The starting design is a 74-residue helical minibinder that lies against the plastocyanin-like domain of copper-containing nitrite reductase from Achromobacter cycloclastes.

Target sequence: AAGAAPVDISTLPRVKVDLVKPPFVHAHDQVAKTGPRVVEFTMTIEEKKLVIDREGTEIHAMTFNGSVPGPLMVVHENDYVELRLINPDTNTLLHNIDFHAATGALGGGALTQVNPGEETTLRFKATKPGVFVYHCAPEGMVPWHVTSGMNGAIMVLPRDGLKDEKGQPLTYDKI

Starting binder sequence: GYIYFESYEDYEAYMTLRFILNIARAAINNGDDNLFASAYDFFYEVFLKKYEGLKGIKKEIKEIKDEIEELKNQ

Predicted complex (target, then binder):
């Protein structure tokens, strides 16, 4: 049938996922119940001062969604991730986001530069199962932004569930 | 001691390793057996197969392996 080969993203199901702060994780299935989907996330960047000792020492924390680390994202292999990244006008610095789960050299950083008061949307296909880092990566400032709190992870699950070396489904046994 | 990152690959692997542990801890704290199984399996079946040869973080890999096994036995 002519309509079965290429995936047209405009026809894929979409799901909006509300991210939650660590140590919680948003709802998800281990085994995918559908074919590939567009999974929609939104993150707002928050710059915060934290007092870290009795002497009043302050650090300037930079965060995705107000937490360090940022929220865990869970998707399945071959899903599309669509992320709206918001840098509110109350922040002072340029930010972006780079996903190690995105294929190619860019990872999204160059495409998602947002000044205070700006927002952008990044889309990529999650092609490989794994746990991958995402982080802020403005050119020339990467270590500063990451060590200030702008890092997190995306977990990409195989669509048919994780398997052992013999190809059998893995299960957790609490006994 | 402390960790030297002699390469970006070591840094990337270490950050990934930390996140796998954080997911495992979150799963235990929330009673989420399926999430724990995912973190456990990604550690052994994906992370170690890709990064077990990295000498720069060998100590950290062992430490987190030990902690993940301890969490499994809770």
């Amino acid at each position: 049938a002519a309509g079965a080969a290429p995936v047209d993203i405009s026809t894929l199901p979409r799901v909006k996922v509300d991210l939650v702060k660590p140590p919680f994780v948003h709802a998800h299935d281990q085994v995918a119940k559908t074919g590939p989907r567009v999974v929609e996330f939104t993150m707002t960047i928050e710059e915060k001062k934290l007092v870290i000792d009795r002497e009043g020492t302050e650090i300037h924390a930079m965060t995705f969604n107000g937490s360090v680390p940022g929220p865990l994202m869970v998707v399945h292999e071959n899903d599309y991730v669509e992320l709206r990244l918001i840098n509110p006008d109350t922040n002072t610095l340029l930010h972006n986001i780079d996903f190690h789960a995105a294929t190619g050299a860019l990872g999204g950083g160059a495409l998602t530069q947002v000044n205070p008061g700006e927002e952008t949307t990044l889309r990529f296909k999650a092609t490989k199962p794994g746990v991958f880092v995402y982080h802020c990566a403005p050119e020339g400032m990467v270590p500063w932004h990451v060590t200030s709190g702008m890092n997190g992870a995306i977990m990409v699950l195989p669509r048919d569930g994780l398997k052992d070396e013999k190809g059998q489904p893995l299960t957790y046994d609490k006994i | 001691g402390y960790i030297y990152f002699e390469s970006y690959e070591d840094y990337e692997a270490y950050m990934t390793l930390r996140f796998i542990l954080n997911i495992a801890r979150a799963a235990i704290n929330n009673g989420d057996d399926n999430l724990f199984a995912s973190a456990y399996d990604f550690f052994y079946e994906v992370f170690l197969k890709k990064y077990e040869g990295l000498k720069g973080i060998k100590k950290e890999i062992k430490e987190i392996k030990d902690e993940i096994e301890e969490l499994k036995n809770q």

Two binder helices form the interface. On helix 1, M15, F19, I20 and I23 cover a largely nonpolar strand surface that includes target V131, V133 and N151 to A153. On either side, binder Y8 and E12 hydrogen-bond to target H100, and binder N30 to the backbone of target P23. On helix 2, L35, S38 and F42 gather around target M155, while D33, F36 and D41 reach toward target L170 and Y172. The structures and binding effects described here come from prediction rather than measurement, and are best read as plausible estimates. Each round is compared with the parent, the best design up to that point.

Round 1 swaps F to V at position 42, and the variant is predicted to bind worse. In the parent, this helix 2 ring lies against target P129, G130, V131, M155, L157 and L162. With valine the binder has no reliable placement, probably because the short side chain cannot span that hydrophobic patch.

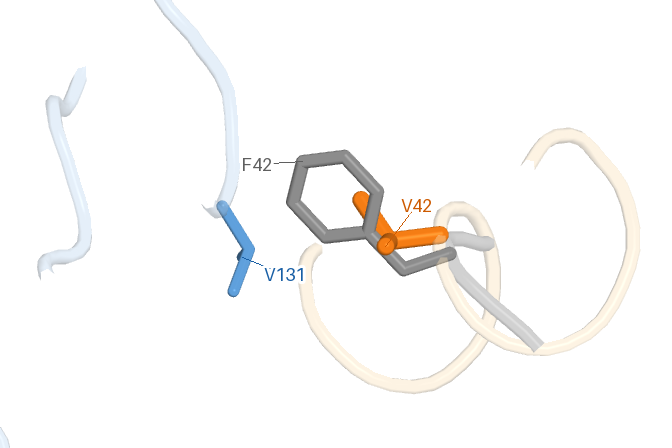
F to V at position 42, with the old binder laid onto the new pose, the old side chain in gray, the new one in orange and target V131 in blue. The close-ups each come from a single predicted structure, whose polar contacts are dashed; a bond that most other predictions lack is treated as absent in the text.

In round 2, S to A at position 38 lowers computed binding. The serine hydrogen-bonds to target Q30 and rests against target M155. Alanine lacks the hydroxyl for that bond, which may be why the pose becomes uncertain.

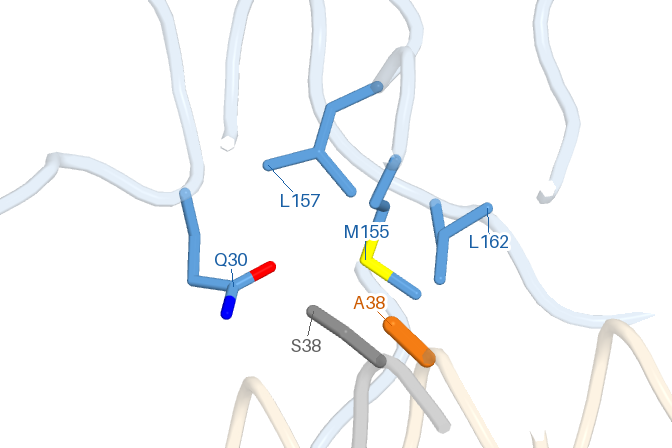
S to A at position 38, beside target Q30, M155, L157 and L162.

Round 3 tries K to M at position 72, which is inferior by the score. The lysine sits on helix 3 and only grazes target Y172, yet the variant cannot be placed with confidence. So slight a contact does not explain the result.

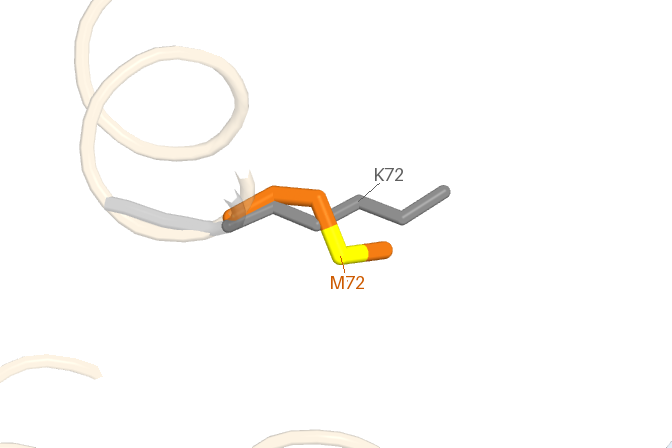
K to M at position 72, with the old binder laid onto the new pose and no target residue near enough to draw.

Round 4 combines A to Y at position 26 with L to K at position 35, and the modelled interface deteriorates. Binder A26 meets target P23 and binder L35 meets target M155 in the parent, whereas the variant has no settled pose. Tyrosine may crowd the proline, or lysine may put a charge on a nonpolar surface, but the two effects cannot be separated.

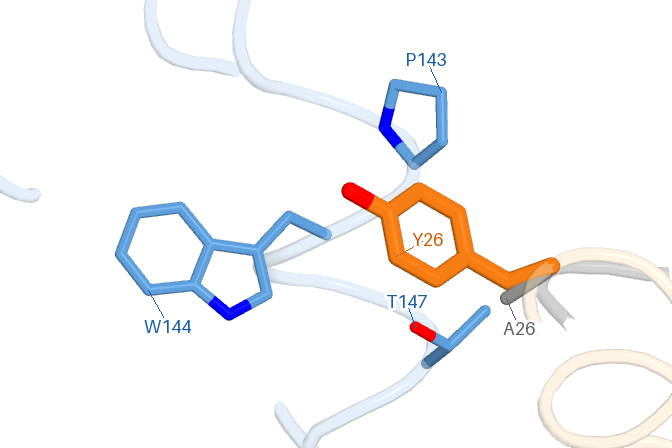
A to Y at position 26, with the old binder laid onto the new pose, near target P143, W144 and T147.

With F to Q at position 19 in round 5, computed binding goes down. The helix 1 phenylalanine covers target P69, V133, N151, G152 and A153. Glutamine leaves the docking uncertain, suggesting that this parent depends on the ring's broad nonpolar contact.

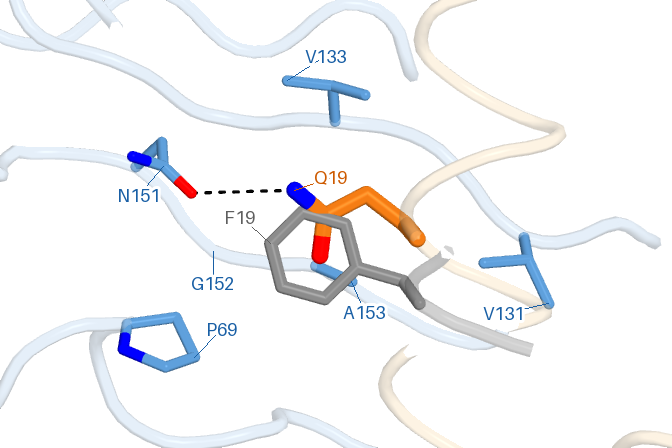
F to Q at position 19, among target P69, V131, V133 and N151 to A153.

Round 6 pairs S to A at position 38 with F to Y at position 47, and the design is predicted to bind far better. Binder A38 gives up the bond to target Q30 but stays against M155. Binder F47 has no consistent target contact, whereas Y47 lies on target G130 and hydrogen-bonds to the backbone of V131. Elsewhere, binder I23, L35 and F36 gain contacts with target M155, H28 and I175, respectively, while those from binder A26 to target P23 and binder F42 to target L157 lapse.

Only the tyrosine distinguishes this variant from that of round 2, so it accounts for the gain in the presence of A38. Its hydroxyl plausibly fixes helix 2 against the target strand. Both swaps carry forward in the new parent.

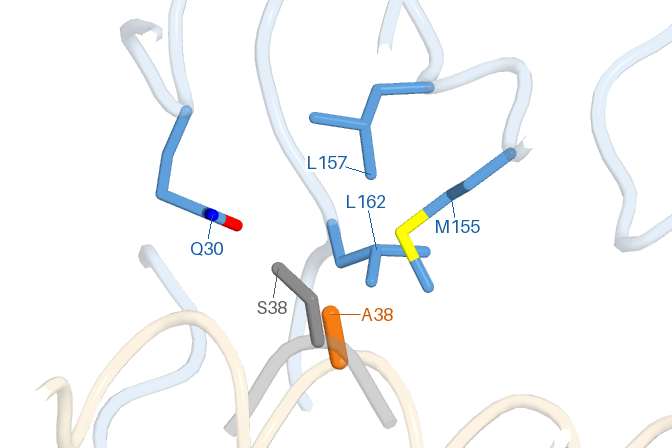
S to A at position 38, one of the paired swaps, with target Q30, M155, L157 and L162.

Round 7 swaps F to D at position 19, and computed binding falls sharply. The ring's contacts with target P69 and N151 to A153 give way to an unresolved pose. Aspartate is short and charged, and burying it on this uncharged surface is likely to be costly.

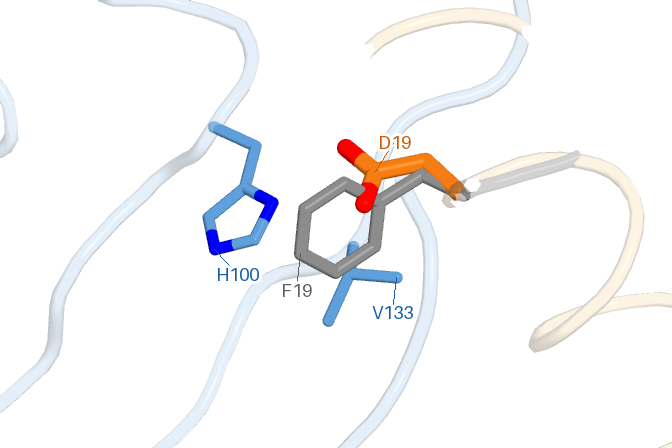
F to D at position 19, with the old binder laid onto the new pose, near target H100 and V133.

In round 8, T to F at position 16 is far inferior by the score. This helix 1 threonine lightly brushes target V131 and V133, and no dependable pose emerges once it is replaced. The gap is probably too narrow for a phenyl ring.

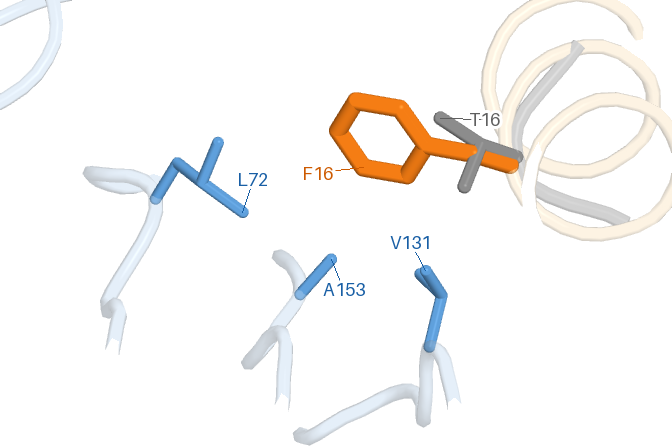
T to F at position 16, with the old binder laid onto the new pose, near target L72, V131 and A153.

Round 9, D to N at position 32, leaves computed binding about level. This residue, in the loop between helices 1 and 2, trades a glancing contact with target H28 for one with V25, and other contacts shift in both directions. Its charge appears to matter little, and the swap is not kept.

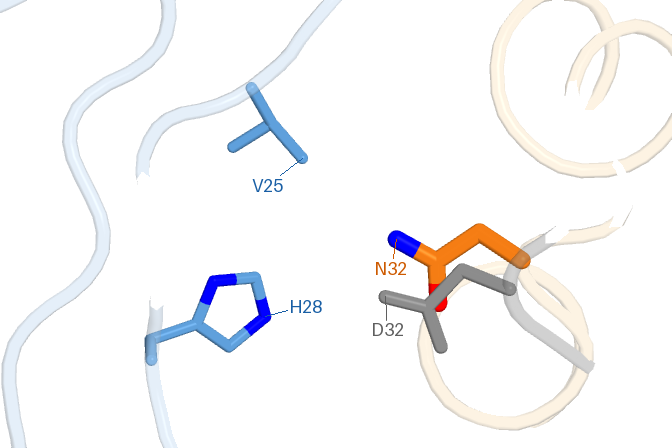
D to N at position 32, beside target V25 and H28.

Round 10 introduces N to E at position 29, and the modelled interface improves. Both side chains sit late in helix 1 against target P23, so the contacts do not explain the gain. Glutamate generally suits a helix better than asparagine does, which may contribute. This variant becomes the parent.

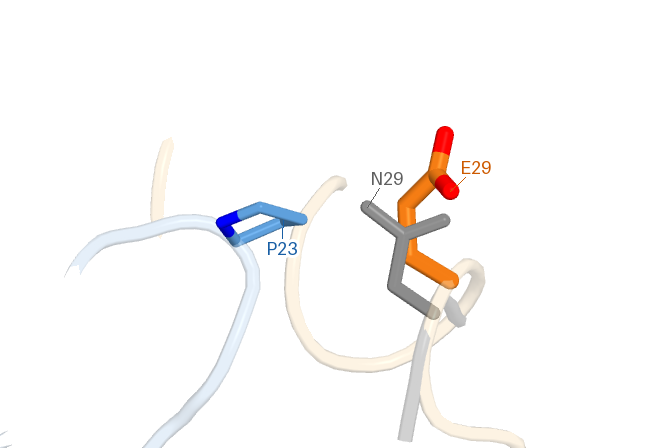
N to E at position 29, next to target P23.

In round 11, N to H at position 34 is predicted to bind about as well as the parent. Histidine keeps the helix 2 contact with target Q30 and adds a hydrogen bond to it. That bond may simply replace one with water, and the parent retains N34.

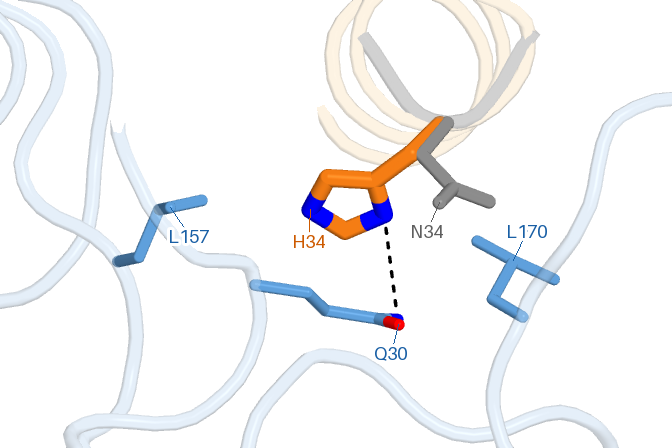
N to H at position 34, with target Q30, L157 and L170.

Round 12 swaps I to M at position 23, and the modelled interface deteriorates severely. Isoleucine fits among target L72, V131 and M155, while methionine leaves the binder's position in doubt. Both are hydrophobic, so the compact, branched shape is probably what matters.

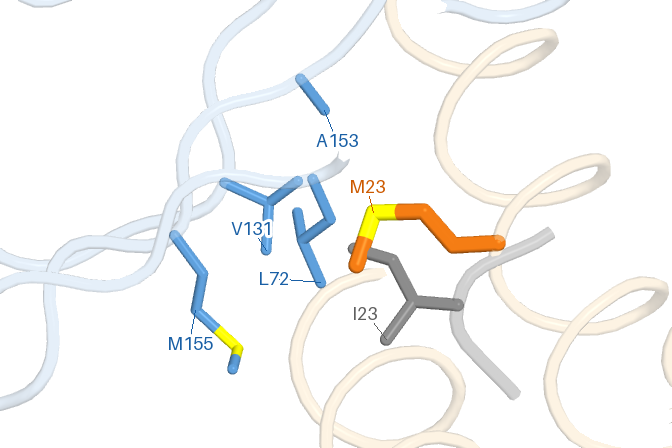
I to M at position 23, among target L72, V131, A153 and M155.

After D to M at position 41 in round 13, computed binding is essentially unchanged. Methionine keeps the aspartate's contact with target L170 and also reaches L162, but binder F42 loses its own contact with that leucine. Such gains and losses may cancel, and the swap is set aside.

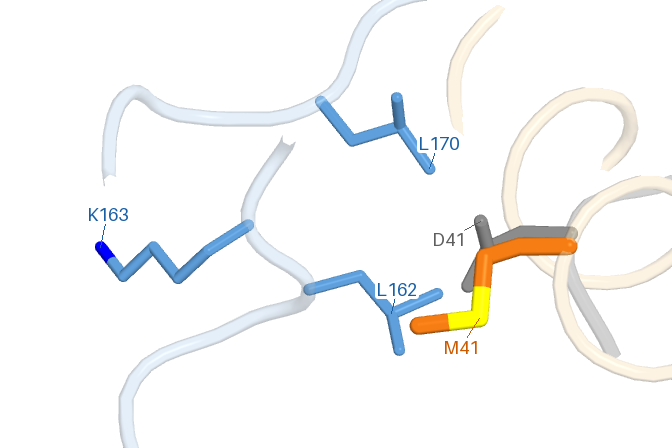
D to M at position 41, beside target L162, K163 and L170.

Round 14 applies F to Q at position 19 to the current parent, and the two are comparable by the score. Glutamine loses target P69, stays against G152 and A153, and hydrogen-bonds to N151. The hydrogen bonds from binder E12 and N30 disappear as a few contacts form elsewhere. The contrast with round 5 suggests that an interface better supported at other sites can tolerate a neutral polar residue here. The parent keeps F19.

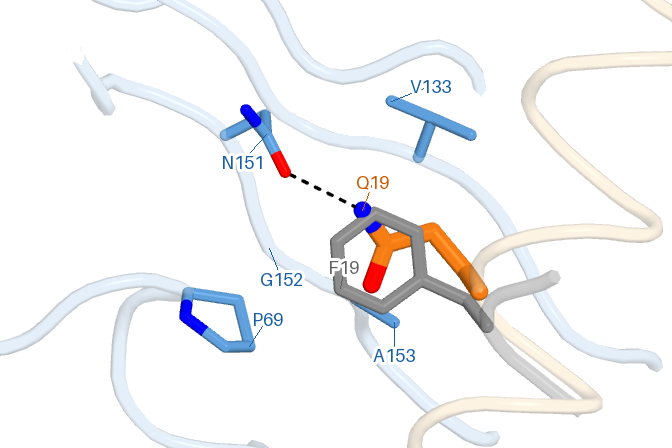
F to Q at position 19, with target P69, V133 and N151 to A153.

In round 15, Y to S at position 47 is predicted to bind far worse. The tyrosine engages target G130 and the V131 backbone, and without it the binder finds no clear placement. Serine also has a hydroxyl, but presumably cannot reach the strand.

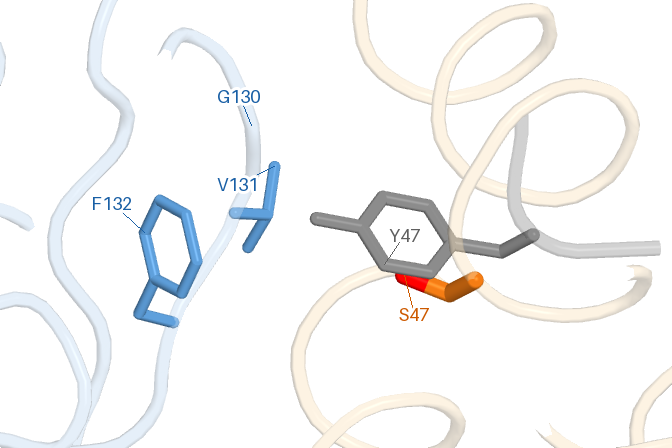
Y to S at position 47, beside target G130, V131 and F132.

Round 16 tries M to W at position 15, and computed binding drops steeply. Methionine rests on target N151, whereas tryptophan only skims V133 and N151. New contacts from the binder's N-terminus to target P143 and T147 do not compensate. The rigid indole may fit poorly where a flexible chain can settle.

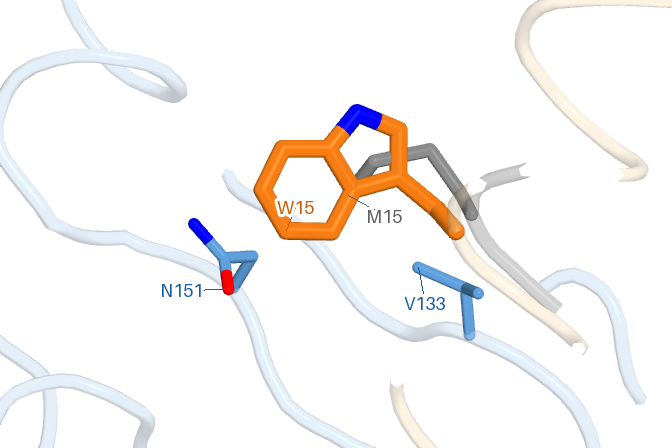
M to W at position 15, near target V133 and N151.

In round 17, D to Y at position 41 is slightly superior by the score. Tyrosine adds target L162 to the existing contact with L170, although binder I23 and A38 lose touch with target M155. Methionine reaches the same leucines without benefit, so the small gain may reflect the ring's shape or binder F42 keeping its contact with target L162. The swap carries forward.

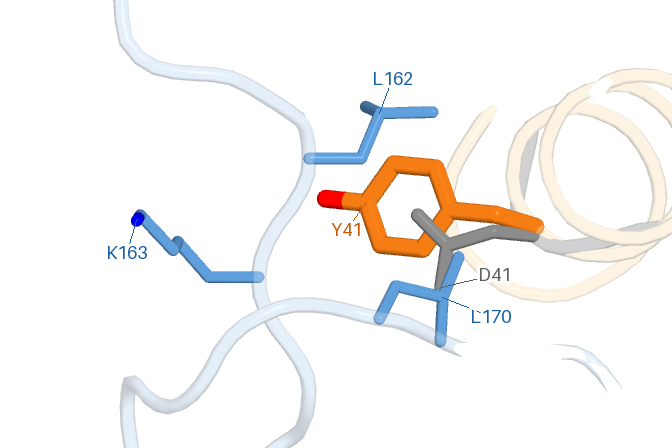
D to Y at position 41, beside target L162, K163 and L170.

Round 18 swaps M to H at position 15, and the variant is predicted to bind worse. Histidine loses target N151 and makes only faint contact with V133, though contacts with target M155 and H28 return elsewhere. As with tryptophan, a ring seems a poor substitute for methionine here.

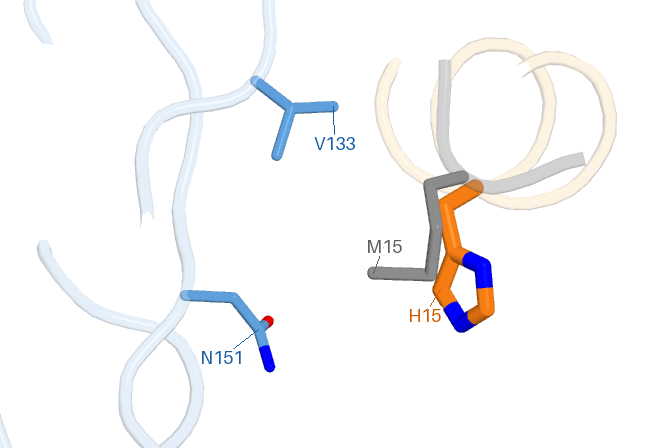
M to H at position 15, near target V133 and N151.

The best design overall comes from round 17 and is predicted to bind far better than the start, with a confidently modelled interface. It carries N to E at position 29, S to A at position 38, D to Y at position 41 and F to Y at position 47.

Final binder sequence: GYIYFESYEDYEAYMTLRFILNIARAAIENGDDNLFAAAYYFFYEVYLKKYEGLKGIKKEIKEIKDEIEELKNQ

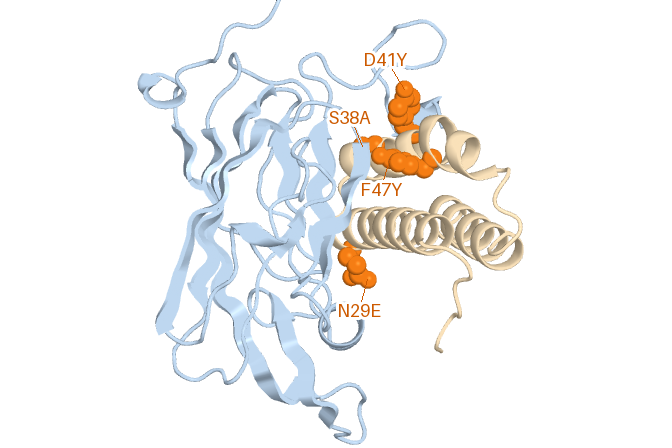
The whole final complex, with the target in pale blue, the binder in pale orange and side chains that differ from the start as orange spheres.

For this target, the predictions favor a closely fitted hydrophobic face over the strands bearing V131 and M155, secured by a hydrogen bond to the V131 backbone. On the binder, that means tyrosine at position 47 for both reach and hydroxyl, a large nonpolar ring at 42, branched isoleucine at 23 and flexible methionine at 15. Phenylalanine suits position 19, with glutamine tolerated only in the improved background. Glutamate at 29 helps, and tyrosine at 41 adds a little against the target's loop leucines. Alanine at 38 is acceptable alongside Y47 but has no demonstrated benefit of its own.

The predictions disfavor bulky rings at binder positions 15 and 16, aspartate at 19, methionine at 23 and short side chains at 42 and 47. They also prefer lysine to methionine at 72, for unclear reasons. The polar swaps at 32 and 34 make little computed difference, even when a hydrogen bond is added.